# Substitutions in a nanobody against a nucleotidyltransferase domain

The target was a nucleotidyltransferase domain-containing protein from an unclassified member of the Caldilineaceae, and the sequence used may represent just one domain. The binder was a 125-residue nanobody (VHH).

Target sequence: MPFDTSVLDEAIERRSKRLEEERKRLFAQTISLLDKHSCHFGIRSAYIFGSLAQPRRFREHSDVDIAIETSRPELLTEAIGRFSSLLERDVDLVDLSVVPFADRIRREGVPWTPKSS

Starting nanobody: QVQLVESGGGSVQAGGSLRLSCAASGKLDDDYVVGWFRQAPGKEREGVAALFIKYDVTYYADSVKGRFTVSLDNAKNTVYLQMNSLKPEDTALYYCAADRSRYINLLDPSRYSYWGQGTQVTVSA

Computed backbone of the complex, before any changes:
């Protein structure tokens, strides 16, 4: 009988599905946090980028990557701490006005804006 | 251009379930977002649930989390809203909407270009 790798293949696939479900859950949680806390932190717009925004690319130790346009940049460190605590995961929250790769984030990220009404 | 037709509305007692369907005339490729909205008499239209097809992400209003599930049947070009544990406050006219917008705060009705006619859901105590 040829060697059968089906048990290992199934375990790898199961782990991949679990991580992808976690990505989707965490994506939705991130939207909820932006909706709830944006006014307090002066966030006028945001982009979710990195592996969270890339189907099937999320890994066990991936950060949550968010870029923002903010009227209150002095609150950035506090926002990082709050979002990291609420998501129970490292959050990389960057200010679009100062990062050298802002144009790339605007092109490739998933945009969020406050509710218009 | 995409045309949307909702169906599956009706009357049910509290605790019951209904499944709404939103059939699309044009292909809902992965550049589309599909949202479910509802409007009770005298109230503003509010977002209920959305599907971000490209990212395979669903998003729900807090009032329906854990009770409602949105899904897509690609073969039938139809989006479903499964509504479980229904409450009288879920009574409303339910609309399906679609757009090529990529904004992730998907429960804002102003972001949607294509709308269905609505299907009535009535939940009695």
């Amino acid at each position: 009988m040829p060697f059968d790798t089906s048990v290992l293949d199934e375990a790898i696939e199961r782990r991949s599905k679990r991580l992808e479900e976690e990505r989707k859950r965490l994506f939705a949680q991130t939207i909820s946090l932006l909706d709830k806390h944006s006014c307090h932190f002066g966030i006028r717009s945001a982009y979710i980028f990195g592996s969270l925004a890339q189907p099937r690319r999320f890994r066990e130790h991936s950060d949550v990557d968010i870029a923002i346009e903010t009227s209150r940049p002095e609150l950035l460190t506090e926002a990082i701490g709050r979002f990291s605590s609420l998501l129970e995961r490292d959050v990389d929250l960057v200010d679009l006005s100062v990062v050298p790769f802002a144009d790339r984030i605007r092109r490739e990220g998933v945009p969020w804006t406050p509710k218009s009404s | 251009q995409v045309q949307l037709v909702e169906s599956g509305g009706g009357s049910v007692q509290a605790g019951g379930s209904l499944r709404l369907s939103c059939a699309a005339s044009g292909k809902l490729d992965d550049d589309y977002v599909v949202g479910w909205f509802r409007q009770a008499p005298g109230k503003e239209r509010e977002g209920v649930a959305a599907l971000f097809i490209k990212y395979d992400v669903t998003y729900y209003a807090d009032s329906v989390k854990g009770r409602f599930t949105v899904s897509l049947d690609n073969a039938k070009n139809t989006v479903y809203l499964q509504m479980n544990s229904l409450k009288p406050e879920d009574t409303a006219l339910y609309y399906c909407a679609a757009d090529r917008s990529r904004y992730i705060n998907l429960l804002d009705p102003s972001r949607y270009s294509y709308w269905g006619q609505g299907t009535q859901v009535t939940v009695s105590a």

The target site comprised a helical face running from Arg23 to Lys36, nearby residues including Ala53 and Pro55, and a C-terminal stretch from Arg106 to Ser116 that passes through a short strand. Numbering is sequential along each chain and follows no antibody scheme.

All structures and binding effects described here came from evaluating computer-generated interfaces, and none was measured. Each mutant was made from the template, meaning the best design so far, and replaced it only if predicted to bind better. The first template was the starting nanobody, which could not be placed reliably on the target.

## Tyr59 to Thr

By the model's reckoning, the Tyr59 to Thr mutant was a weaker binder than the template. The substitution replaced a large aromatic side chain in CDR2 with a small, branched one. Neither design had a dependable binding mode, so no contact could explain the difference. Tyr59 was kept.

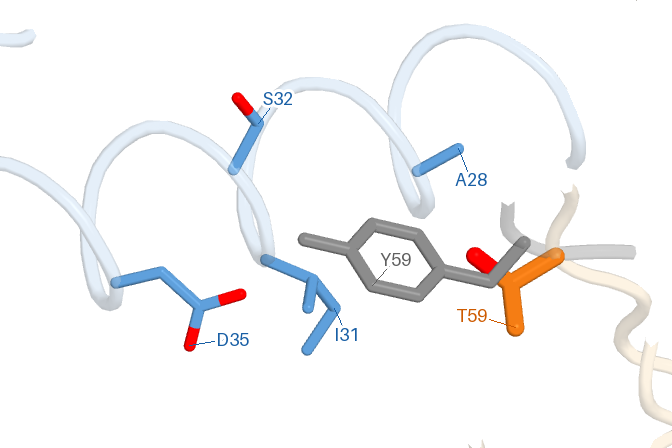
Tyr59 to Thr near target Ala28, Ile31, Ser32 and Asp35, with the old side chain gray, the new one orange and target residues blue. Dashes in these pictures mark polar contacts in a single prediction; the description keeps to bonds found in a majority of the models.

## Tyr55 to Leu and Asn105 to Ser

Together, Tyr55 to Leu in CDR2 and Asn105 to Ser in CDR3 were expected to raise affinity greatly. A well-defined complex now emerged. Leu55 nestled against target Phe27, Ala53 and Pro55, a nonpolar patch suited to an aliphatic side chain, while its backbone hydrogen-bonded to Arg23. Ser105 hydrogen-bonded to the backbone of target Thr113. This comparison alone could not apportion the credit. The double mutant became the template.

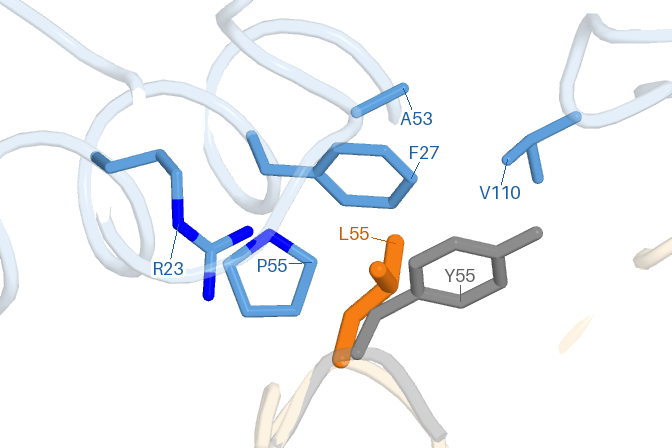
Tyr55 to Leu with target Arg23, Phe27, Ala53, Pro55 and Val110.

## Asp99 to Glu

In silico, the affinity of the Asp99 to Glu mutant was on par with the template's. Neither acidic side chain at this CDR3 position made lasting contact with the target, which probably explains the tolerance, although binder Ile104 gained some packing against target Pro111. Asp99 was kept.

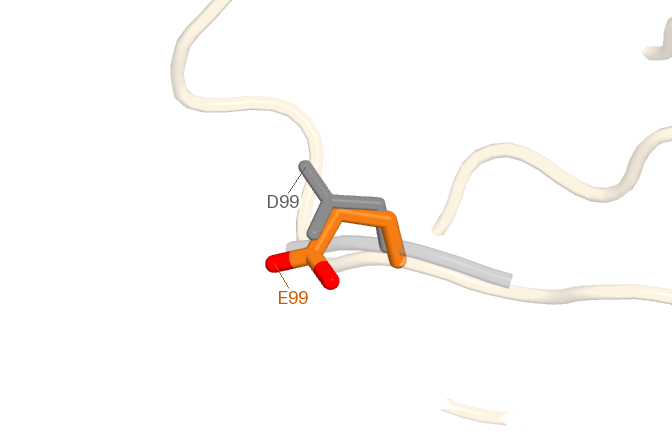
Asp99 to Glu, with no target residue near enough to be drawn.

## Leu55 to Tyr and Ile104 to Tyr

For Leu55 to Tyr combined with Ile104 to Tyr, the predicted outcome was a large loss of affinity. In the template, Leu55 occupied the patch at target Phe27, while Ile104 in CDR3 lay against target Val110 and formed backbone-to-backbone hydrogen bonds with Pro111 and Thr113. The mutant could not be positioned reliably. Either bulky ring may have fitted poorly, and both were discarded.

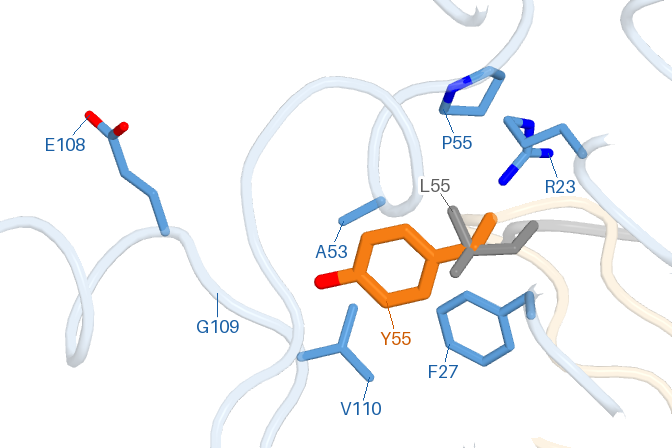
Leu55 to Tyr with target residues including Arg23, Phe27, Ala53, Pro55 and Val110.

## Asp108 to Glu

Asp108 to Glu weakened the modelled binding. In CDR3, Asp108 had rested against target Lys115 and hydrogen-bonded to the backbone of Ser116. Glu108 kept the first contact but lost the second, suggesting that the extra methylene put the carboxylate out of position. A new hydrogen bond from binder Ser105 to target Thr113 apparently did not compensate, and Asp108 stayed.

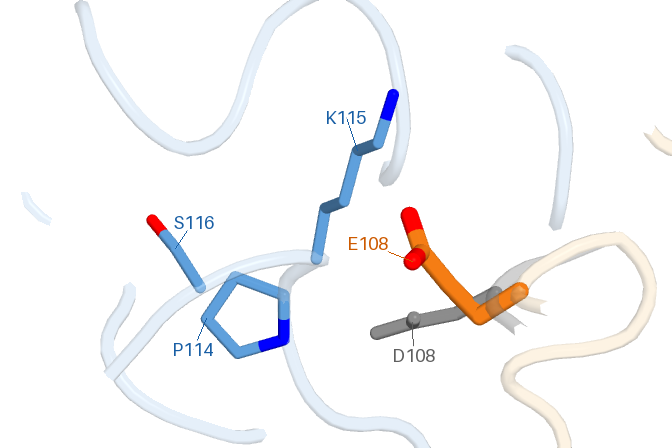
Asp108 to Glu with target Pro114, Lys115 and Ser116.

## Leu55 to Arg and Asp56 to Trp

With Leu55 to Arg and Asp56 to Trp, predicted affinity was greatly diminished, and no credible binding mode remained. The first substitution introduced a charge where leucine had met a nonpolar patch. The second removed the CDR2 carboxylate that formed a salt bridge with target Lys24. Either could have been responsible, and neither was kept.

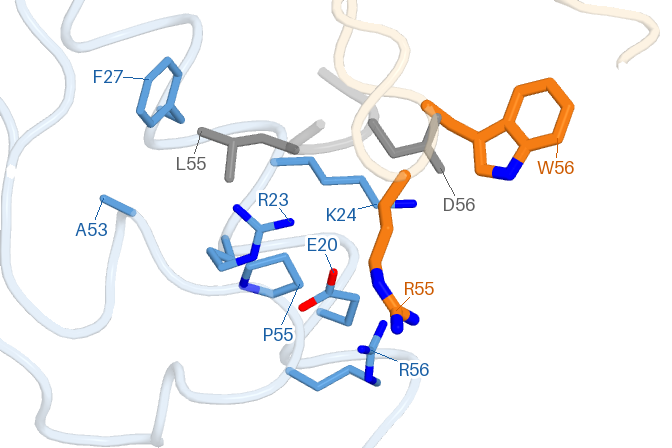
Leu55 to Arg and Asp56 to Trp, overlaid on the earlier design's pose, with target residues including Arg23, Lys24, Phe27 and Pro55.

## Phe52 to Leu

The model judged the Phe52 to Leu mutant a stronger binder than the template. Phe52 in CDR2 had contacted target Phe27 and Val110, whereas Leu52 contacted only Phe27. The contacts therefore did not explain the gain, though a smaller hydrophobic side chain may have fitted more comfortably. This mutant became the template.

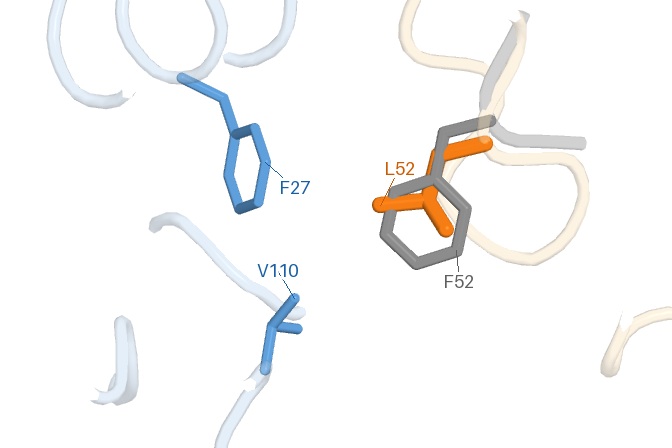
Phe52 to Leu with target Phe27 and Val110.

## Asp56 to Leu

Asp56 to Leu was expected to lower affinity sharply. Aspartate had lain along target Lys24 and paired with its positive charge, but leucine merely grazed it. Binder Leu55 gained contact with target Val110, to little apparent benefit. Because leucine resembles aspartate in shape, the result pointed to the importance of the charge. Asp56 was retained.

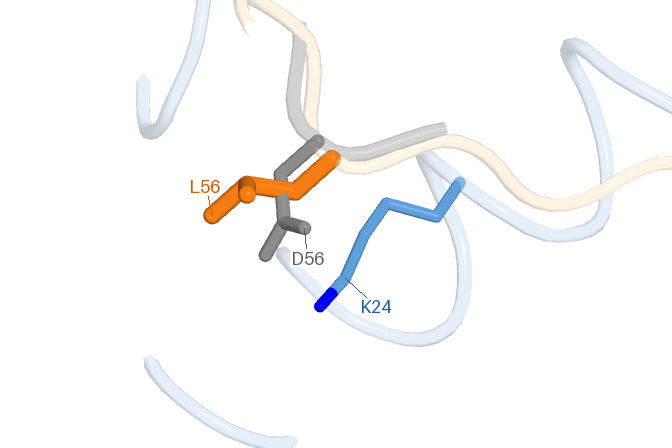
Asp56 to Leu with target Lys24.

## Ser105 to Asn

In silico, affinity improved when Ser105 was changed back to Asn. In the current template, the serine only brushed target Thr113, Pro114 and Lys115. The longer asparagine hydrogen-bonded to the Thr113 backbone and lay against Lys115, so its reach probably helped. The result also suggested that Leu55 had driven the gain in the earlier double mutant. The Asn105 mutant became the template.

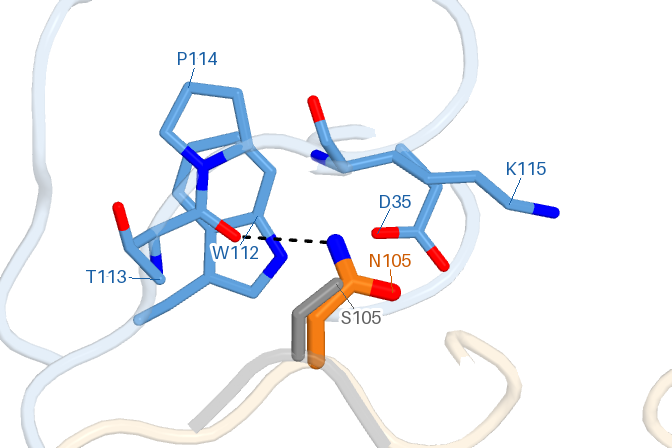
Ser105 to Asn with target Asp35, Trp112, Thr113, Pro114 and Lys115.

## Leu52 to Ile

The predicted outcome of Leu52 to Ile was a loss of affinity. Both isomers touched target Phe27, so the contacts offered no explanation. Isoleucine branches at the β-carbon, next to the backbone, and that shape may have suited the space less well. Leu52 was kept.

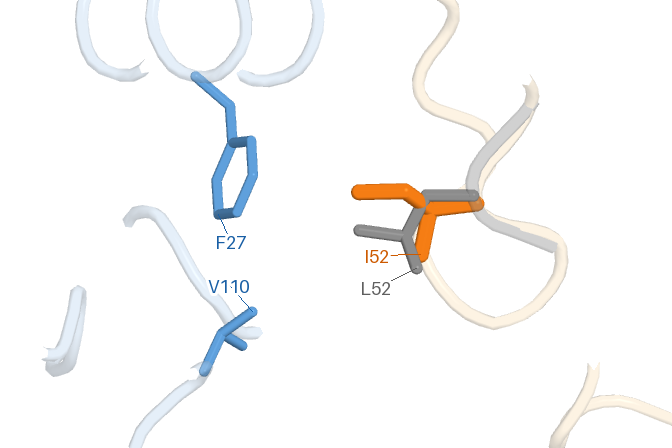
Leu52 to Ile with target Phe27 and Val110.

## Asp56 to Glu and Tyr59 to Leu

Asp56 to Glu together with Tyr59 to Leu greatly weakened the computed binding. Glu56 formed salt bridges with target Lys24 and Arg56 but came close to the like-charged Glu20. Tyr59 had covered target Ala28, Ile31 and Ser32 and hydrogen-bonded to Asp35, whereas Leu59 reached only Ala28.

Elsewhere, binder Ile104 gained contact with target Phe27 and Ile31 but lost its backbone hydrogen bond to Thr113. The salt bridge from framework Asp62 to target Lys36 also disappeared, as did the contact of binder Asp108 with target Lys115. The effects of the two substitutions could not be separated, and the template stood.

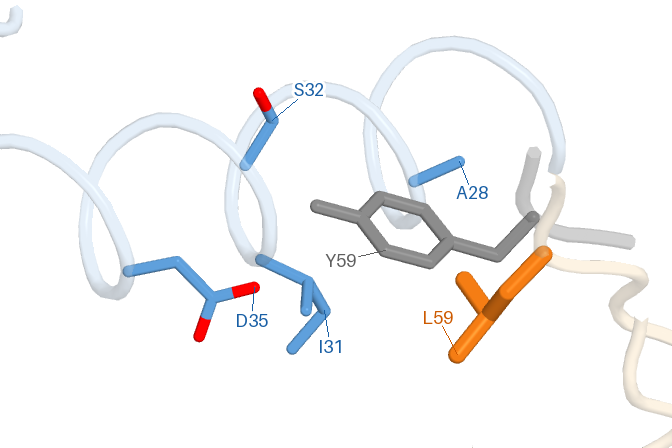
Tyr59 to Leu with target Ala28, Ile31, Ser32 and Asp35.

## Leu107 to Gln and Asp108 to Asn

With Leu107 to Gln and Asp108 to Asn in CDR3, predicted affinity fell below the template's. Locally, contacts increased. Gln107 met target Asp35 and Lys115, where leucine had only skimmed Lys115. Asn108 kept the aspartate's contacts and added hydrogen bonds to target Thr113, Pro114 and Ser116.

However, binder Leu52 shifted from target Phe27 to Val110, and binder Ile104 lost both its contact with Val110 and its backbone hydrogen bond to Pro111. Polar gains at the edge seemed to have cost fit at the center, and the pair was discarded.

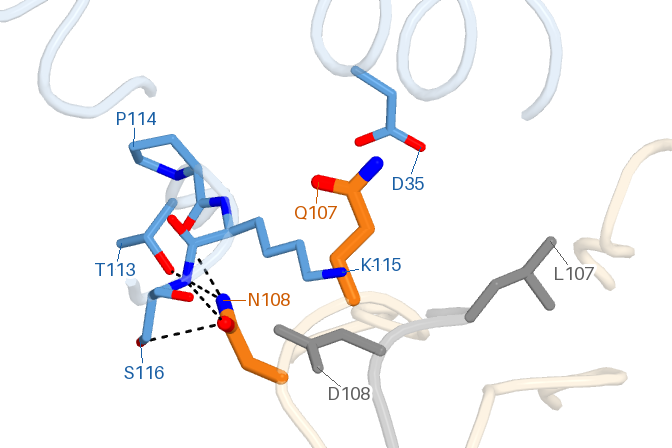
Leu107 to Gln and Asp108 to Asn with target Asp35, Thr113, Pro114, Lys115 and Ser116.

## Leu55 to Gly

By the model's estimate, the Leu55 to Gly mutant was a far weaker binder, and its placement on the target became uncertain. Glycine offered no side chain to target Phe27, Ala53 and Pro55, and it may also have loosened the backbone that bonded to Arg23. This single substitution supported an anchoring role for Leu55, which was kept.

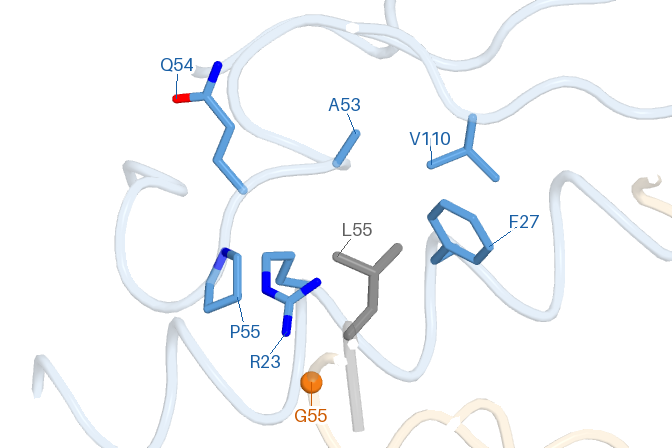
Leu55 to Gly, overlaid on the earlier design's pose, with target residues including Arg23, Phe27, Ala53 and Pro55.

## Tyr59 to Val

Tyr59 to Val was expected to reduce affinity greatly. Valine touched target Ala28 but gave up the tyrosine's contacts with Ile31 and Ser32 and its hydrogen bond to Asp35. Binder Ile104 again lost its backbone bond to target Thr113. The position appeared to need both a broad ring and a far-reaching hydroxyl, and Tyr59 stayed.

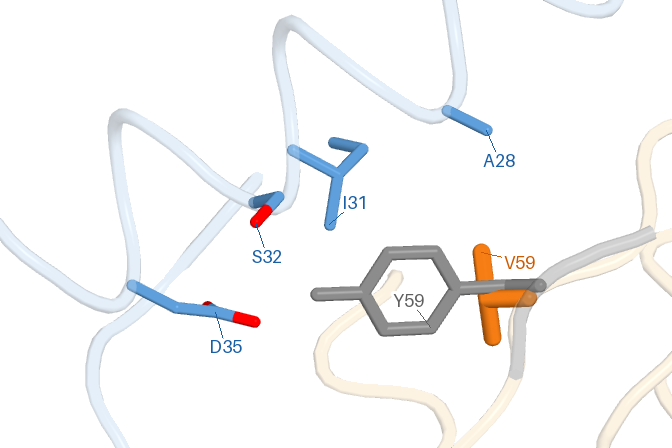
Tyr59 to Val with target Ala28, Ile31, Ser32 and Asp35.

## Lys54 to Leu and Tyr59 to Ile

In silico, affinity declined steeply with Lys54 to Leu and Tyr59 to Ile, and the complex was no longer well defined. Lys54 in CDR2 had made only glancing contact with target Pro55, while Tyr59 had spanned the helix from Ala28 to Asp35. The valine result made loss of the tyrosine a plausible cause, although Leu54 was not tested alone. Neither substitution was kept.

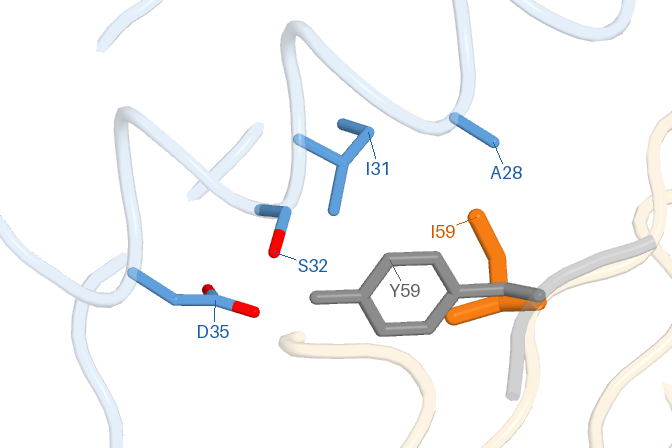
Tyr59 to Ile with target Ala28, Ile31, Ser32 and Asp35.

## Val57 to Pro

For Val57 to Pro, the prediction was a large loss of affinity, with no trustworthy binding mode. Val57 had sat against target Lys24 and Phe27. Proline restricts the backbone and lacks an amide hydrogen, so it may have distorted the CDR2 segment that also carries Leu55 and Asp56. Val57 was retained.

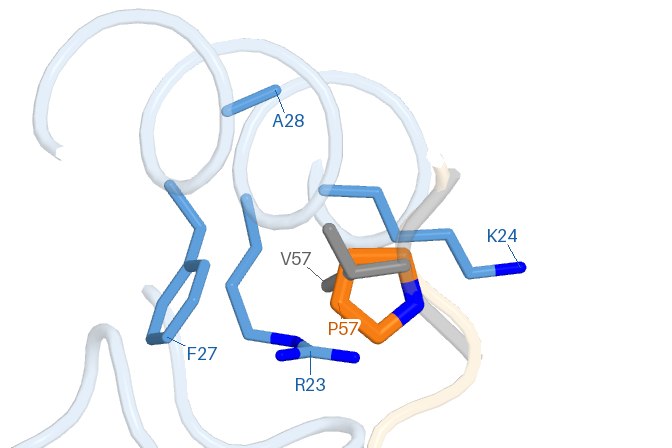
Val57 to Pro, overlaid on the earlier design's pose, with target Arg23, Lys24, Phe27 and Ala28.

## Leu52 to Val

Leu52 to Val severely weakened the modelled binding. Valine lost the leucine's contact with target Phe27 and found no stable replacement, although binder Arg102 gained a hydrogen bond to the backbone of target Gly109. Valine is β-branched like isoleucine but smaller, which may explain why it fared worse still. Leu52 stayed.

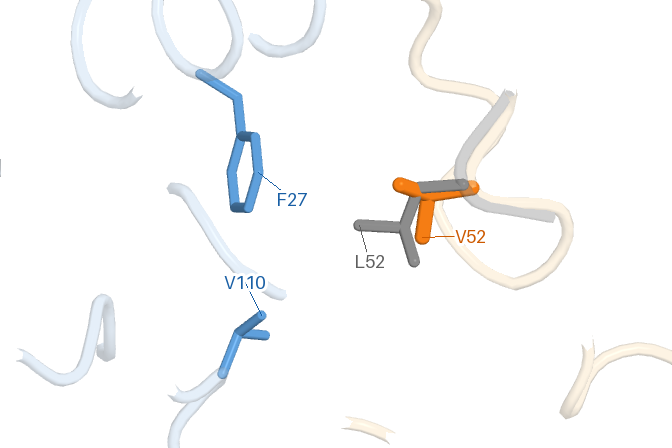
Leu52 to Val with target Phe27 and Val110.

## Leu55 to Ile and Arg102 to Tyr

With Leu55 to Ile and Arg102 to Tyr, computed affinity was much diminished, and the nanobody could not be placed with confidence. Isoleucine altered the shape presented to target Phe27, Ala53 and Pro55. Tyrosine replaced the CDR3 arginine that had hydrogen-bonded to the backbone of target Arg106. Either change might have been responsible, and the template was unchanged.

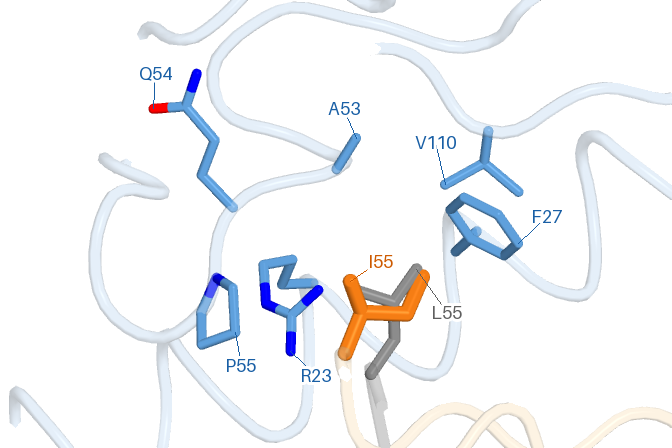
Leu55 to Ile with target residues including Arg23, Phe27, Ala53 and Pro55.

## The final design and what the target favors

The best design was the template obtained on restoring Asn105. It differed from the starting nanobody only by Phe52 to Leu and Tyr55 to Leu, yet it had a confidently modelled interface and was predicted to bind far better.

Final nanobody: QVQLVESGGGSVQAGGSLRLSCAASGKLDDDYVVGWFRQAPGKEREGVAALLIKLDVTYYADSVKGRFTVSLDNAKNTVYLQMNSLKPEDTALYYCAADRSRYINLLDPSRYSYWGQGTQVTVSA

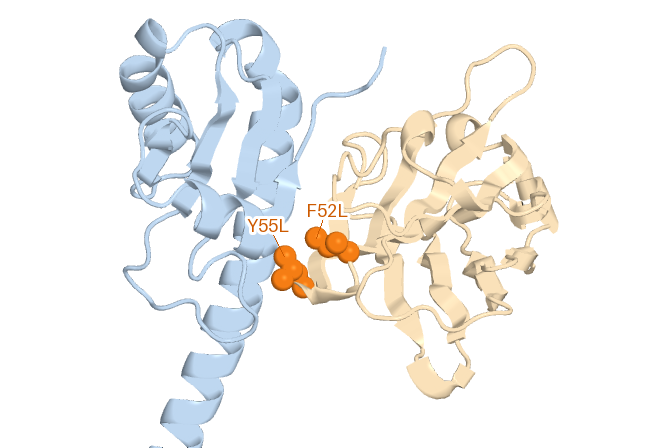
The final complex, with the target pale blue, the binder pale orange and the side chains that differ from the start as orange spheres.

The predictions favored a hydrophobic CDR2 cluster around target Phe27, made of Leu52, Leu55 and Val57, with Leu55 also covering target Ala53 and Pro55. Along the helix, they favored Asp56 opposite target Lys24, and Tyr59 lying across Ala28, Ile31 and Ser32 to reach Asp35. Framework Asp62 added a salt bridge to target Lys36.

In CDR3, the favored arrangement paired the Ile104 backbone with target Pro111 and Thr113 and set its side chain against Val110 and Trp112. Asn105 and Asp108 supplied polar groups of suitable length for the target backbone at Thr113 and Ser116. Binder Arg102, Tyr103, Ser110 and Arg111 also engaged this C-terminal stretch, but their individual contributions were not tested.

The predictions argued against β-branched residues at binder position 52, glycine at 55, loss of the charge at 56, proline at 57, smaller side chains at 59 and a longer acid at 108. Tyrosine, arginine and isoleucine at 55 also fared poorly, though only in comparisons involving a second substitution. Overall, the models favored preserving the fit around target Phe27 and the CDR3 backbone pairing over adding polar contacts at the rim.